Researcher: The target is cobalamin synthesis protein P47K from Betaproteobacteria, possibly a single domain of it: MHHHRDDIHSFVFESERAFDPMKLERYIGSLTSVYGPDMLRYKGVLYLDGVDRRVVFQGVHMLAVSDALDPWGTRTPSSKIVFIGRNLPEEAICRGLATCLVR

The starting minibinder is: DPSFEKTVRSIRIALSEFKDPNFPGYSRSDYENLLKVIDILLEIEPPENQKELRKLKKELEKLMNQ

Computed backbone of the complex, before any changes:
Amino acid sequence: MHHHRDDIHSFVFESERAFDPMKLERYIGSLTSVYGPDMLRYKGVLYLDGVDRRVVFQGVHMLAVSDALDPWGTRTPSSKIVFIGRNLPEEAICRGLATCLVR
Amino acid sequence: DPSFEKTVRSIRIALSEFKDPNFPGYSRSDYENLLKVIDILLEIEPPENQKELRKLKKELEKLMNQ
Repeated sequence: MHHHRDDIHSFVFESERAFDPMKLERYIGSLTSVYGPDMLRYKGVLYLDGVDRRVVFQGVHMLAVSDALDPWGTRTPSSKIVFIGRNLPEEAICRGLATCLVR
Repeated sequence: DPSFEKTVRSIRIALSEFKDPNFPGYSRSDYENLLKVIDILLEIEPPENQKELRKLKKELEKLMNQ
């Protein structure tokens, strides 16, 4: 039973392009609605357009200012988001995330 | 932390399936993807979560070397 539908999969999305915070929030909301918490786990740090700090991303509390971490400082800003779950459409999710990038 | 506990549980399920003959379809790329996930979590998680993540990484590396 090679690669059946209940196999666990994981992947990473990385980008040095900033996310549009509003597009990203809408996309993640749609994604979690379709796949639900039991089928999709995600966590990461975001580079958001207009935000000079690293922002922790997980669950429904995305983009809250109180979740901001330290400034980027000398680091090259980048988003890194991990996904773990079953039946995750990696290519579709990564394409959707890419549509939320501003530059 | 309930979110971290859920993340760890998901990784442990994956590790147990990698070892299980009833799930023989996992490839090298599945192992490599999970390793990359753990490495990114090590980069972003607070210090209190690091020990558990290092333990998970070591277990995965052991499976990858079989």

Modeller: All structures and binding effects here are computed predictions, not laboratory measurements.

Researcher: The first trial makes two binder replacements, Tyr26→Phe and Glu45→Lys. Is the variant predicted to bind more strongly or more weakly?

Modeller: More weakly. Loop residue Tyr26 lies against target Asp7 and Ile8, hydrogen-bonding to the latter's backbone, while Glu45 pairs with target Lys43. Reversing that charge could cause repulsion, but the variant has no reliable pose to check. The starting design remains the parent.

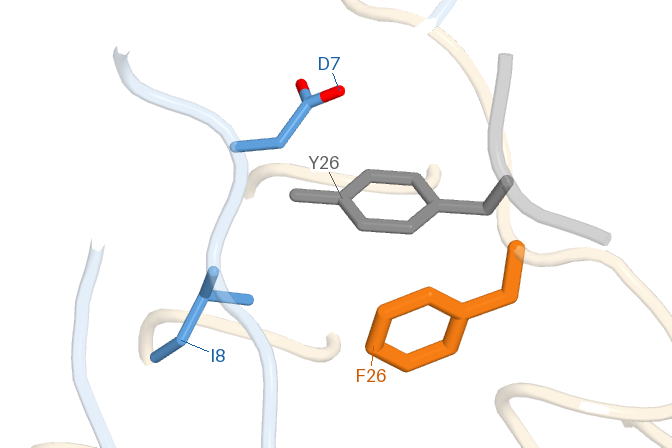
Tyr26→Phe overlaid on the parent's pose near target Asp7 and Ile8, with the old side chain gray, the new one orange and target residues blue. These views use one predicted model apiece and draw its polar contacts as dashes; the description keeps to bonds found in a majority of the models.

Researcher: Do Tyr26→Glu and Ile44→Ala improve predicted affinity?

Modeller: No, it drops. Ile44, in helix 2, covers target Lys43, Gly44 and Val45. Alanine probably covers less, and Glu26 could repel target Asp7, though the variant's placement is uncertain.

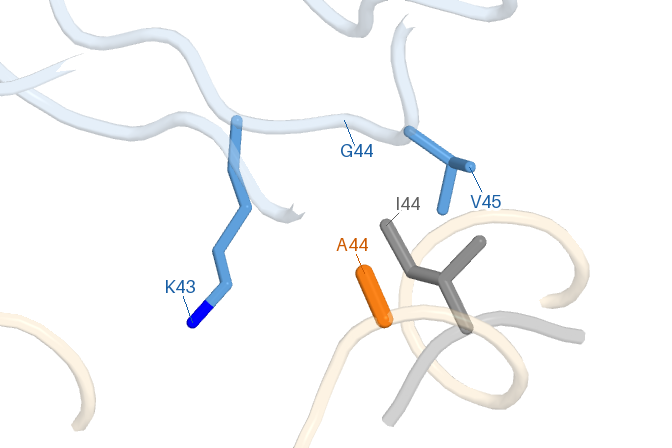
Ile44→Ala beside target Lys43, Gly44 and Val45.

Researcher: Do Asn33→Tyr and Lys36→Arg improve modelled binding?

Modeller: No, they worsen it. In helix 2, Asn33 grazes target Ser10, and Lys36 rests on target Val12 and pairs with Glu14. Arginine keeps the charge, so bulk may be the trouble, but no dependable pose emerges.

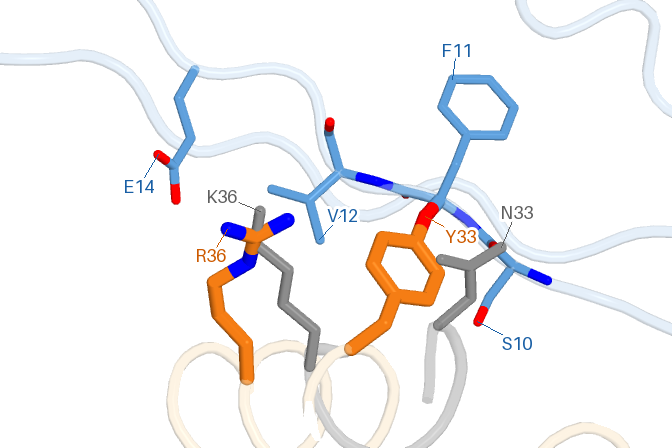
Asn33→Tyr and Lys36→Arg near target Ser10, Phe11, Val12 and Glu14.

Researcher: Is Lys36→Leu with Val37→Met predicted to improve on the parent?

Modeller: No, it is a step backward. Leucine cannot form the salt bridge to target Glu14, and methionine may crowd target Val82 and Ile84, where Val37 sits. The new contacts are unresolved.

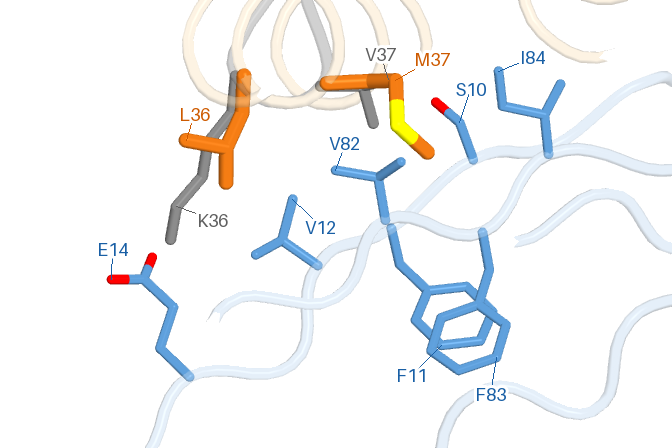
Lys36→Leu and Val37→Met overlaid on the parent's pose near target Val12, Glu14, Val82 and Ile84.

Researcher: Does Lys6→Ala with Leu34→Tyr give a poorer predicted binder?

Modeller: Yes, a poorer one. Lys6, in helix 1, touches target Arg41 despite their like charges, and Leu34 has a backbone hydrogen bond with target Ser10. Alanine removes a charge but also contact surface. Without a trustworthy pose, the cause stays open.

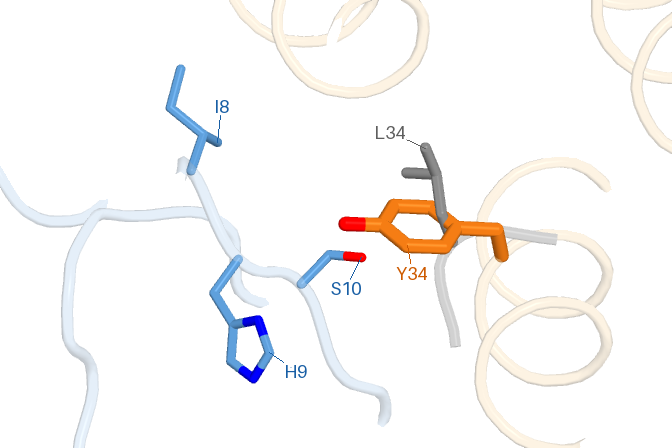
Leu34→Tyr near target Ile8, His9 and Ser10.

Researcher: I need predicted binding at least as good as the parent's. Does Val37→Leu with Ile44→Thr clear that bar?

Modeller: No, it falls short. Leucine may fit poorly against target Val82 and Ile84, and threonine offers target Val45 less nonpolar surface. The model cannot place this variant with confidence.

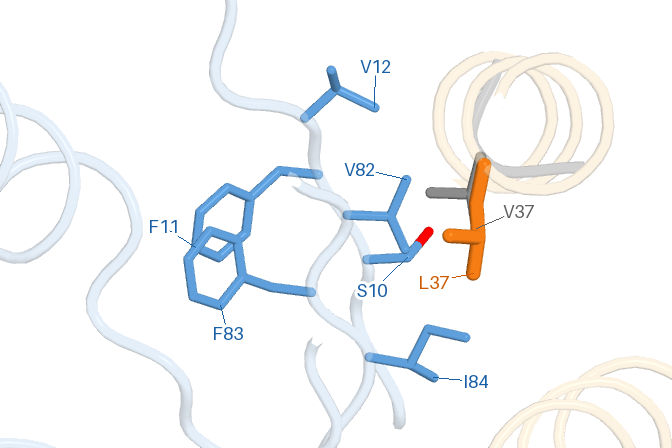
Val37→Leu overlaid on the parent's pose near target Val12, Val82 and Ile84.

Researcher: With Glu17→Gln and Ile44→Met, is predicted binding stronger or weaker?

Modeller: Stronger, making this the new parent. Position 17, in helix 1, trades a salt bridge with target Arg86 for hydrogen bonds to the backbone of target Asp6 and Ile8. Flexible Met44 still covers target Lys43, Gly44 and Val45, and binder Phe23 gains contact with target Asp6 and Asp7. Either replacement could be responsible.

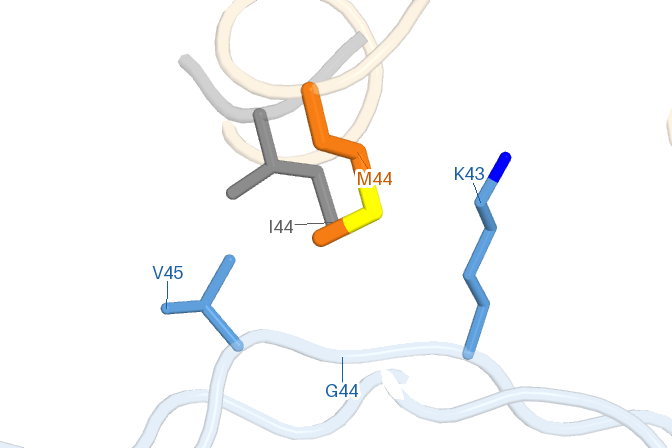
Ile44→Met beside target Lys43, Gly44 and Val45.

Researcher: Does Asp30→His raise computed affinity?

Modeller: No, it falls. Asp30, in helix 2, hydrogen-bonds to target His9. A bulky ring may suit that spot less than a carboxylate, although the variant's pose is too uncertain to tell.

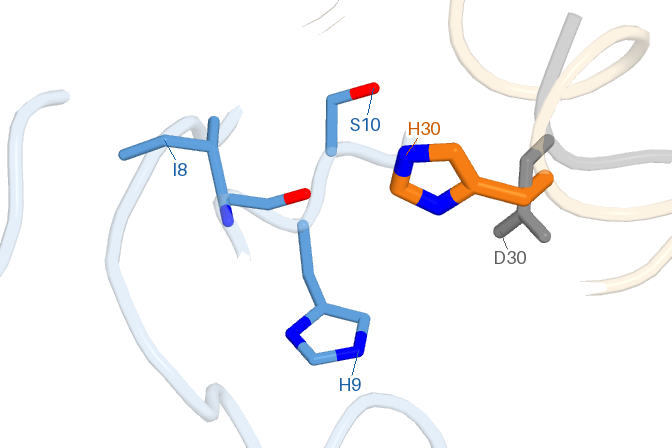
Asp30→His near target Ile8, His9 and Ser10.

Researcher: Do Ser3→Glu and Ser10→Leu improve predicted binding?

Modeller: Yes, and both carry forward. These helix 1 serines only brush the target. Glu3 now forms a salt bridge with target Arg41, while Leu10 nestles against that arginine and target Ile84. Together they apparently outweigh the contacts that binder Tyr26 and Asp30 lose with target His9.

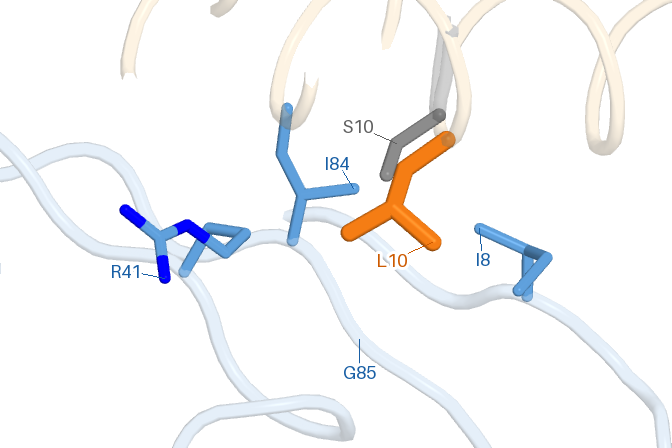
Ser10→Leu near target Ile8, Arg41 and Ile84.

Researcher: Is the combination of Lys6→Ala, Leu10→Asn, Gln17→Glu and Val37→Ile a predicted improvement?

Modeller: No, a large step backward, with no credible pose. Polar Asn10 would be a poor partner for target Ile84, and Ile37 adds bulk where valine meets target Ser10, Phe11 and Val82. The four effects cannot be separated.

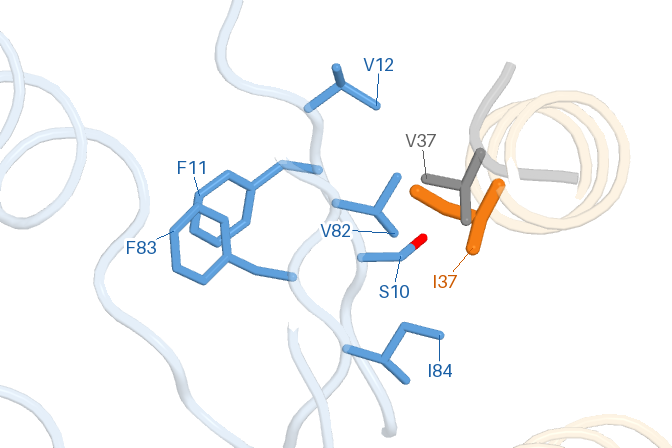
Val37→Ile near target Ser10, Phe11 and Val82.

Researcher: Is the Lys6→Tyr variant expected to be a poorer binder?

Modeller: No, a better one, and it becomes the parent. Tyrosine removes the positive charge beside target Arg41, touches target Val60 and hydrogen-bonds to the backbone of target Leu40. Binder Thr7 also gains a hydrogen bond to that arginine. Relieving repulsion while keeping a large side chain plausibly explains the gain.

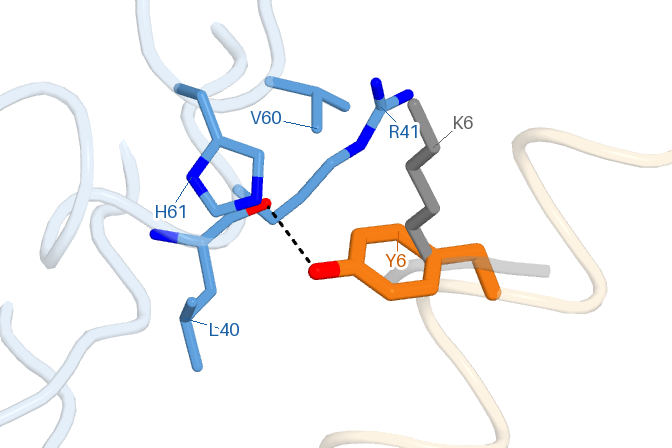
Lys6→Tyr near target Leu40, Arg41 and Val60.

Researcher: Does Ser27→Pro with Ile40→Thr at least match the parent's predicted binding?

Modeller: Yes, it surpasses it, so both are kept. Position 27 has no stable target contact either way, though proline may stiffen its loop. Thr40, in helix 2, keeps target Lys80 and Val82 but loses Val12. Binder Tyr26 gains a hydrogen bond to target Asp7, while Tyr6 loses target Leu40 and Val60. These mixed changes give no clear explanation.

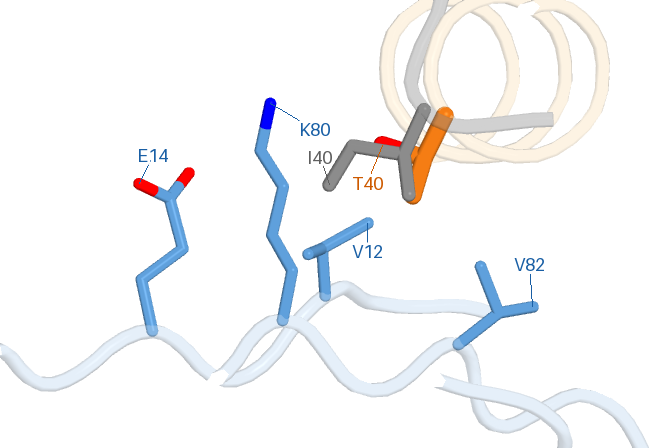
Ile40→Thr near target Val12, Lys80 and Val82.

Researcher: Do Ala14→Trp, Phe23→Tyr, Leu34→Tyr and Glu43→Trp make a stronger or weaker predicted binder?

Modeller: A weaker one. Tyr34 gains contact with target Ser10, and Trp43 with target Val45, but the salt bridge to target Lys80 goes. Trp14 only skims target Ile8, and Tyr23 leaves target His4 to graze Asp7. Binder Glu3 and Asn33 also lose their bonds to target Arg41 and Glu90. The added bulk seems not to repay the lost polar pairings.

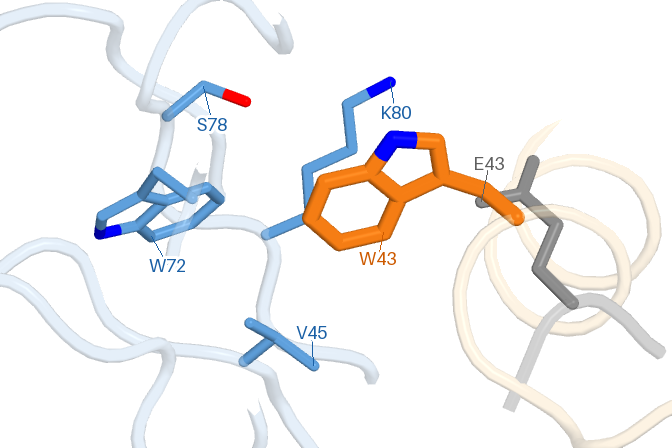
Glu43→Trp near target Val45 and Lys80.

Researcher: Do Tyr6→Lys and Tyr26→Phe improve modelled affinity?

Modeller: No, it drops. Lys6 restores the like charge beside target Arg41, and Phe26 loses the hydrogen bond and most contact with target Asp7. Repulsion would fit the earlier result at position 6, but this trial doesn't isolate it.

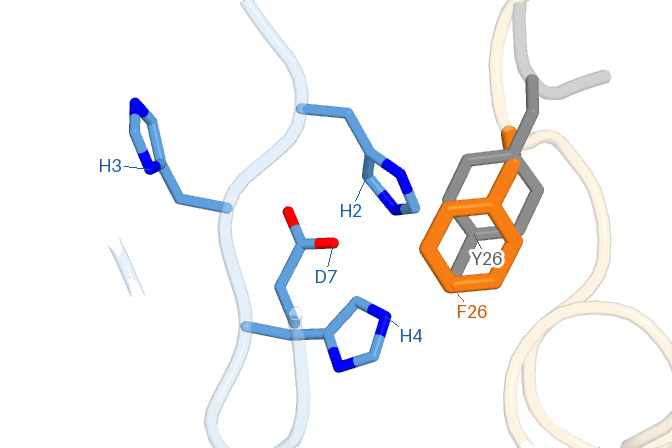
Tyr26→Phe near target His4 and Asp7.

Researcher: Do Ala14→Ile, Phe23→Lys, Asp30→Glu and Asn49→His improve predicted binding?

Modeller: Yes, and all four enter the parent. Ile14, in helix 1, reaches target His9 as well as Ile8. Loop residue Lys23 swaps contact with target His4 for a salt bridge with Asp7, and the longer Glu30 hydrogen-bonds to target His9. His49, in helix 3, makes no lasting contact. A closer match to this target segment probably helps, though no single replacement can be credited.

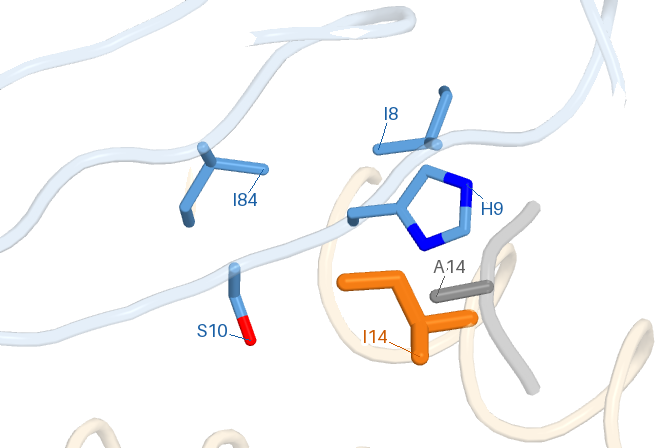
Ala14→Ile near target Ile8 and His9.

Researcher: Is Ile11→Thr with Asn33→Val a predicted advance?

Modeller: No, a setback. Val33 still touches target Phe11 but cannot make asparagine's hydrogen bonds to target Glu90 and the backbone of target Ser10. Thr11 loses a faint contact with target Ile84, and binder Glu30 parts from target His9. The lost hydrogen bonds are a likely cause.

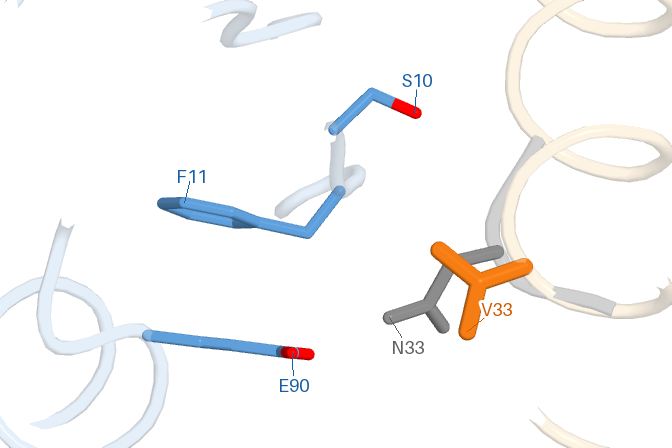
Asn33→Val near target Ser10, Phe11 and Glu90.

Researcher: Does Tyr26→Phe alone give a poorer predicted binder?

Modeller: No, an equivalent one, so the parent stays. The ring still rests on target Asp7 without the hydrogen bond. The hydroxyl seems dispensable here, which hints that the accompanying replacements mattered more in the earlier Phe26 variants, although their parents differed.

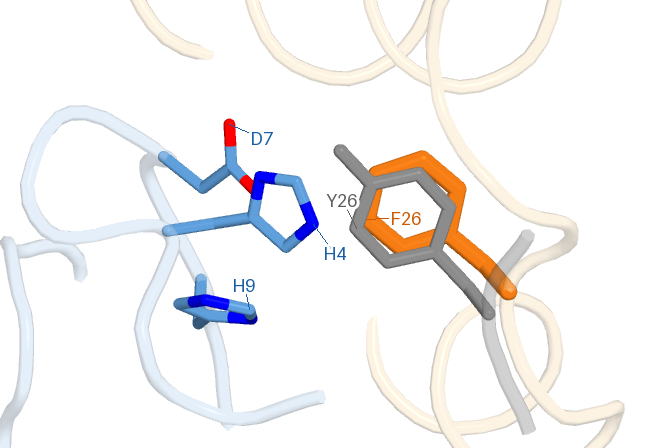
Tyr26→Phe near target His4, Asp7 and His9.

Researcher: Does Gln17→Glu at least equal the parent's predicted binding?

Modeller: Yes, it roughly matches it, and Gln17 stays. Glutamate keeps the hydrogen bond to the backbone of target Ile8 and adds contact with that residue. This may offset its like charge near target Asp7 and binder Glu30's separation from target His9.

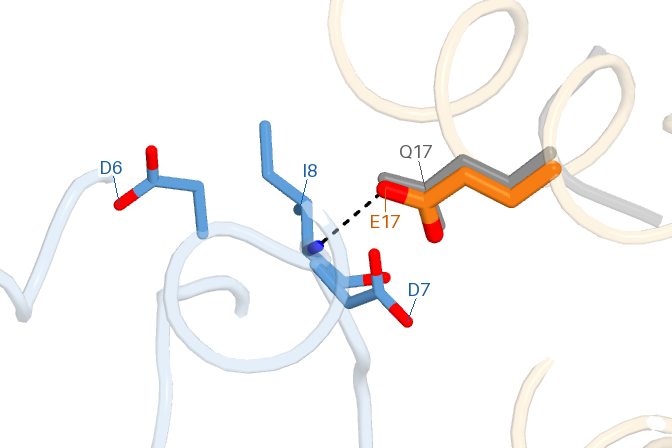
Gln17→Glu near target Asp6, Asp7 and Ile8.

Researcher: With Gln17→Ile and Lys23→Phe, is predicted binding stronger or weaker?

Modeller: Much weaker. Ile17 still touches target Asp7 but cannot hydrogen-bond to the backbone of target Ile8. Phe23 gives up the salt bridge with target Asp7 and merely grazes target His3. Losing both polar links probably loosens the hold on this loop.

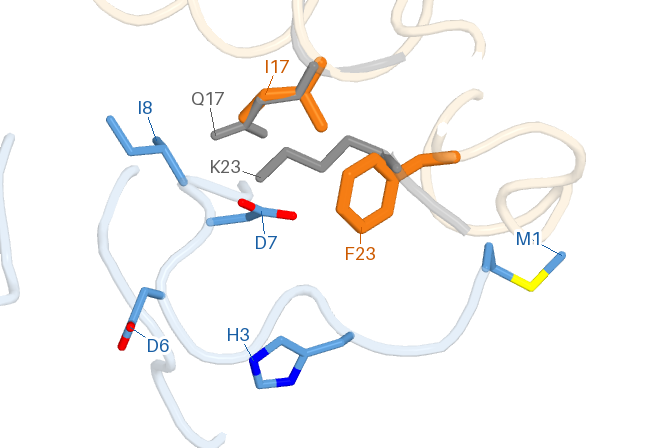
Gln17→Ile and Lys23→Phe near target His3, Asp7 and Ile8.

Researcher: Which design is best overall?

Modeller: The current parent, which has a confidently modelled interface and is predicted to bind far better than the starting design: DPEFEYTVRLIRIILSQFKDPNKPGYPRSEYENLLKVIDTLLEMEPPEHQKELRKLKKELEKLMNQ

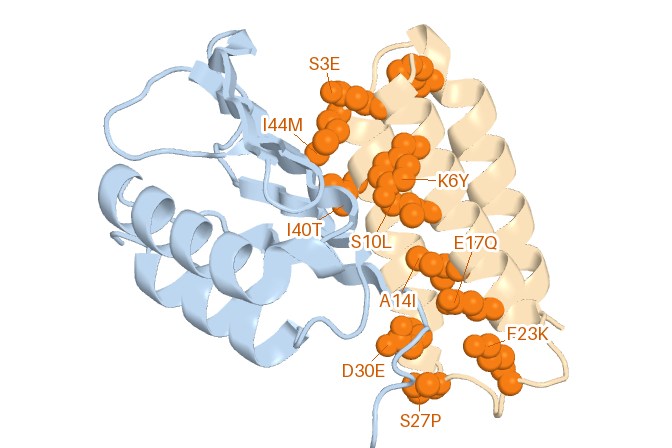
The final complex, with the target pale blue, the binder pale orange and side chains that differ from the start as orange spheres.

Researcher: What does this target want from a binder?

Modeller: Around target Arg41, the predictions favor tyrosine over lysine at binder position 6, the one gain traced to a single replacement, with acidic Glu3 and hydrogen-bonding Thr7 alongside. They favor nonpolar Leu10 against target Leu40 and Ile84, and Ile14 against target Ile8 and His9.

Along target residues 7 to 10, they favor polar partners: glutamine or glutamate at binder position 17, plus Lys23, Glu30 and Asn33. Either tyrosine or phenylalanine serves at 26.

On helix 2, they favor compact Val37 and Thr40 against target Val82, and Met44 over target Val45. Binder Lys36, Glu43 and Glu45 supply opposite charges for target Glu14, Lys80 and Lys43.

They disfavor histidine at binder position 30. Variants that enlarge Val37, shrink residue 44, remove salt bridges or put nonpolar side chains at 17 or 33 also fare worse, though always with other replacements present, so those warnings are less certain.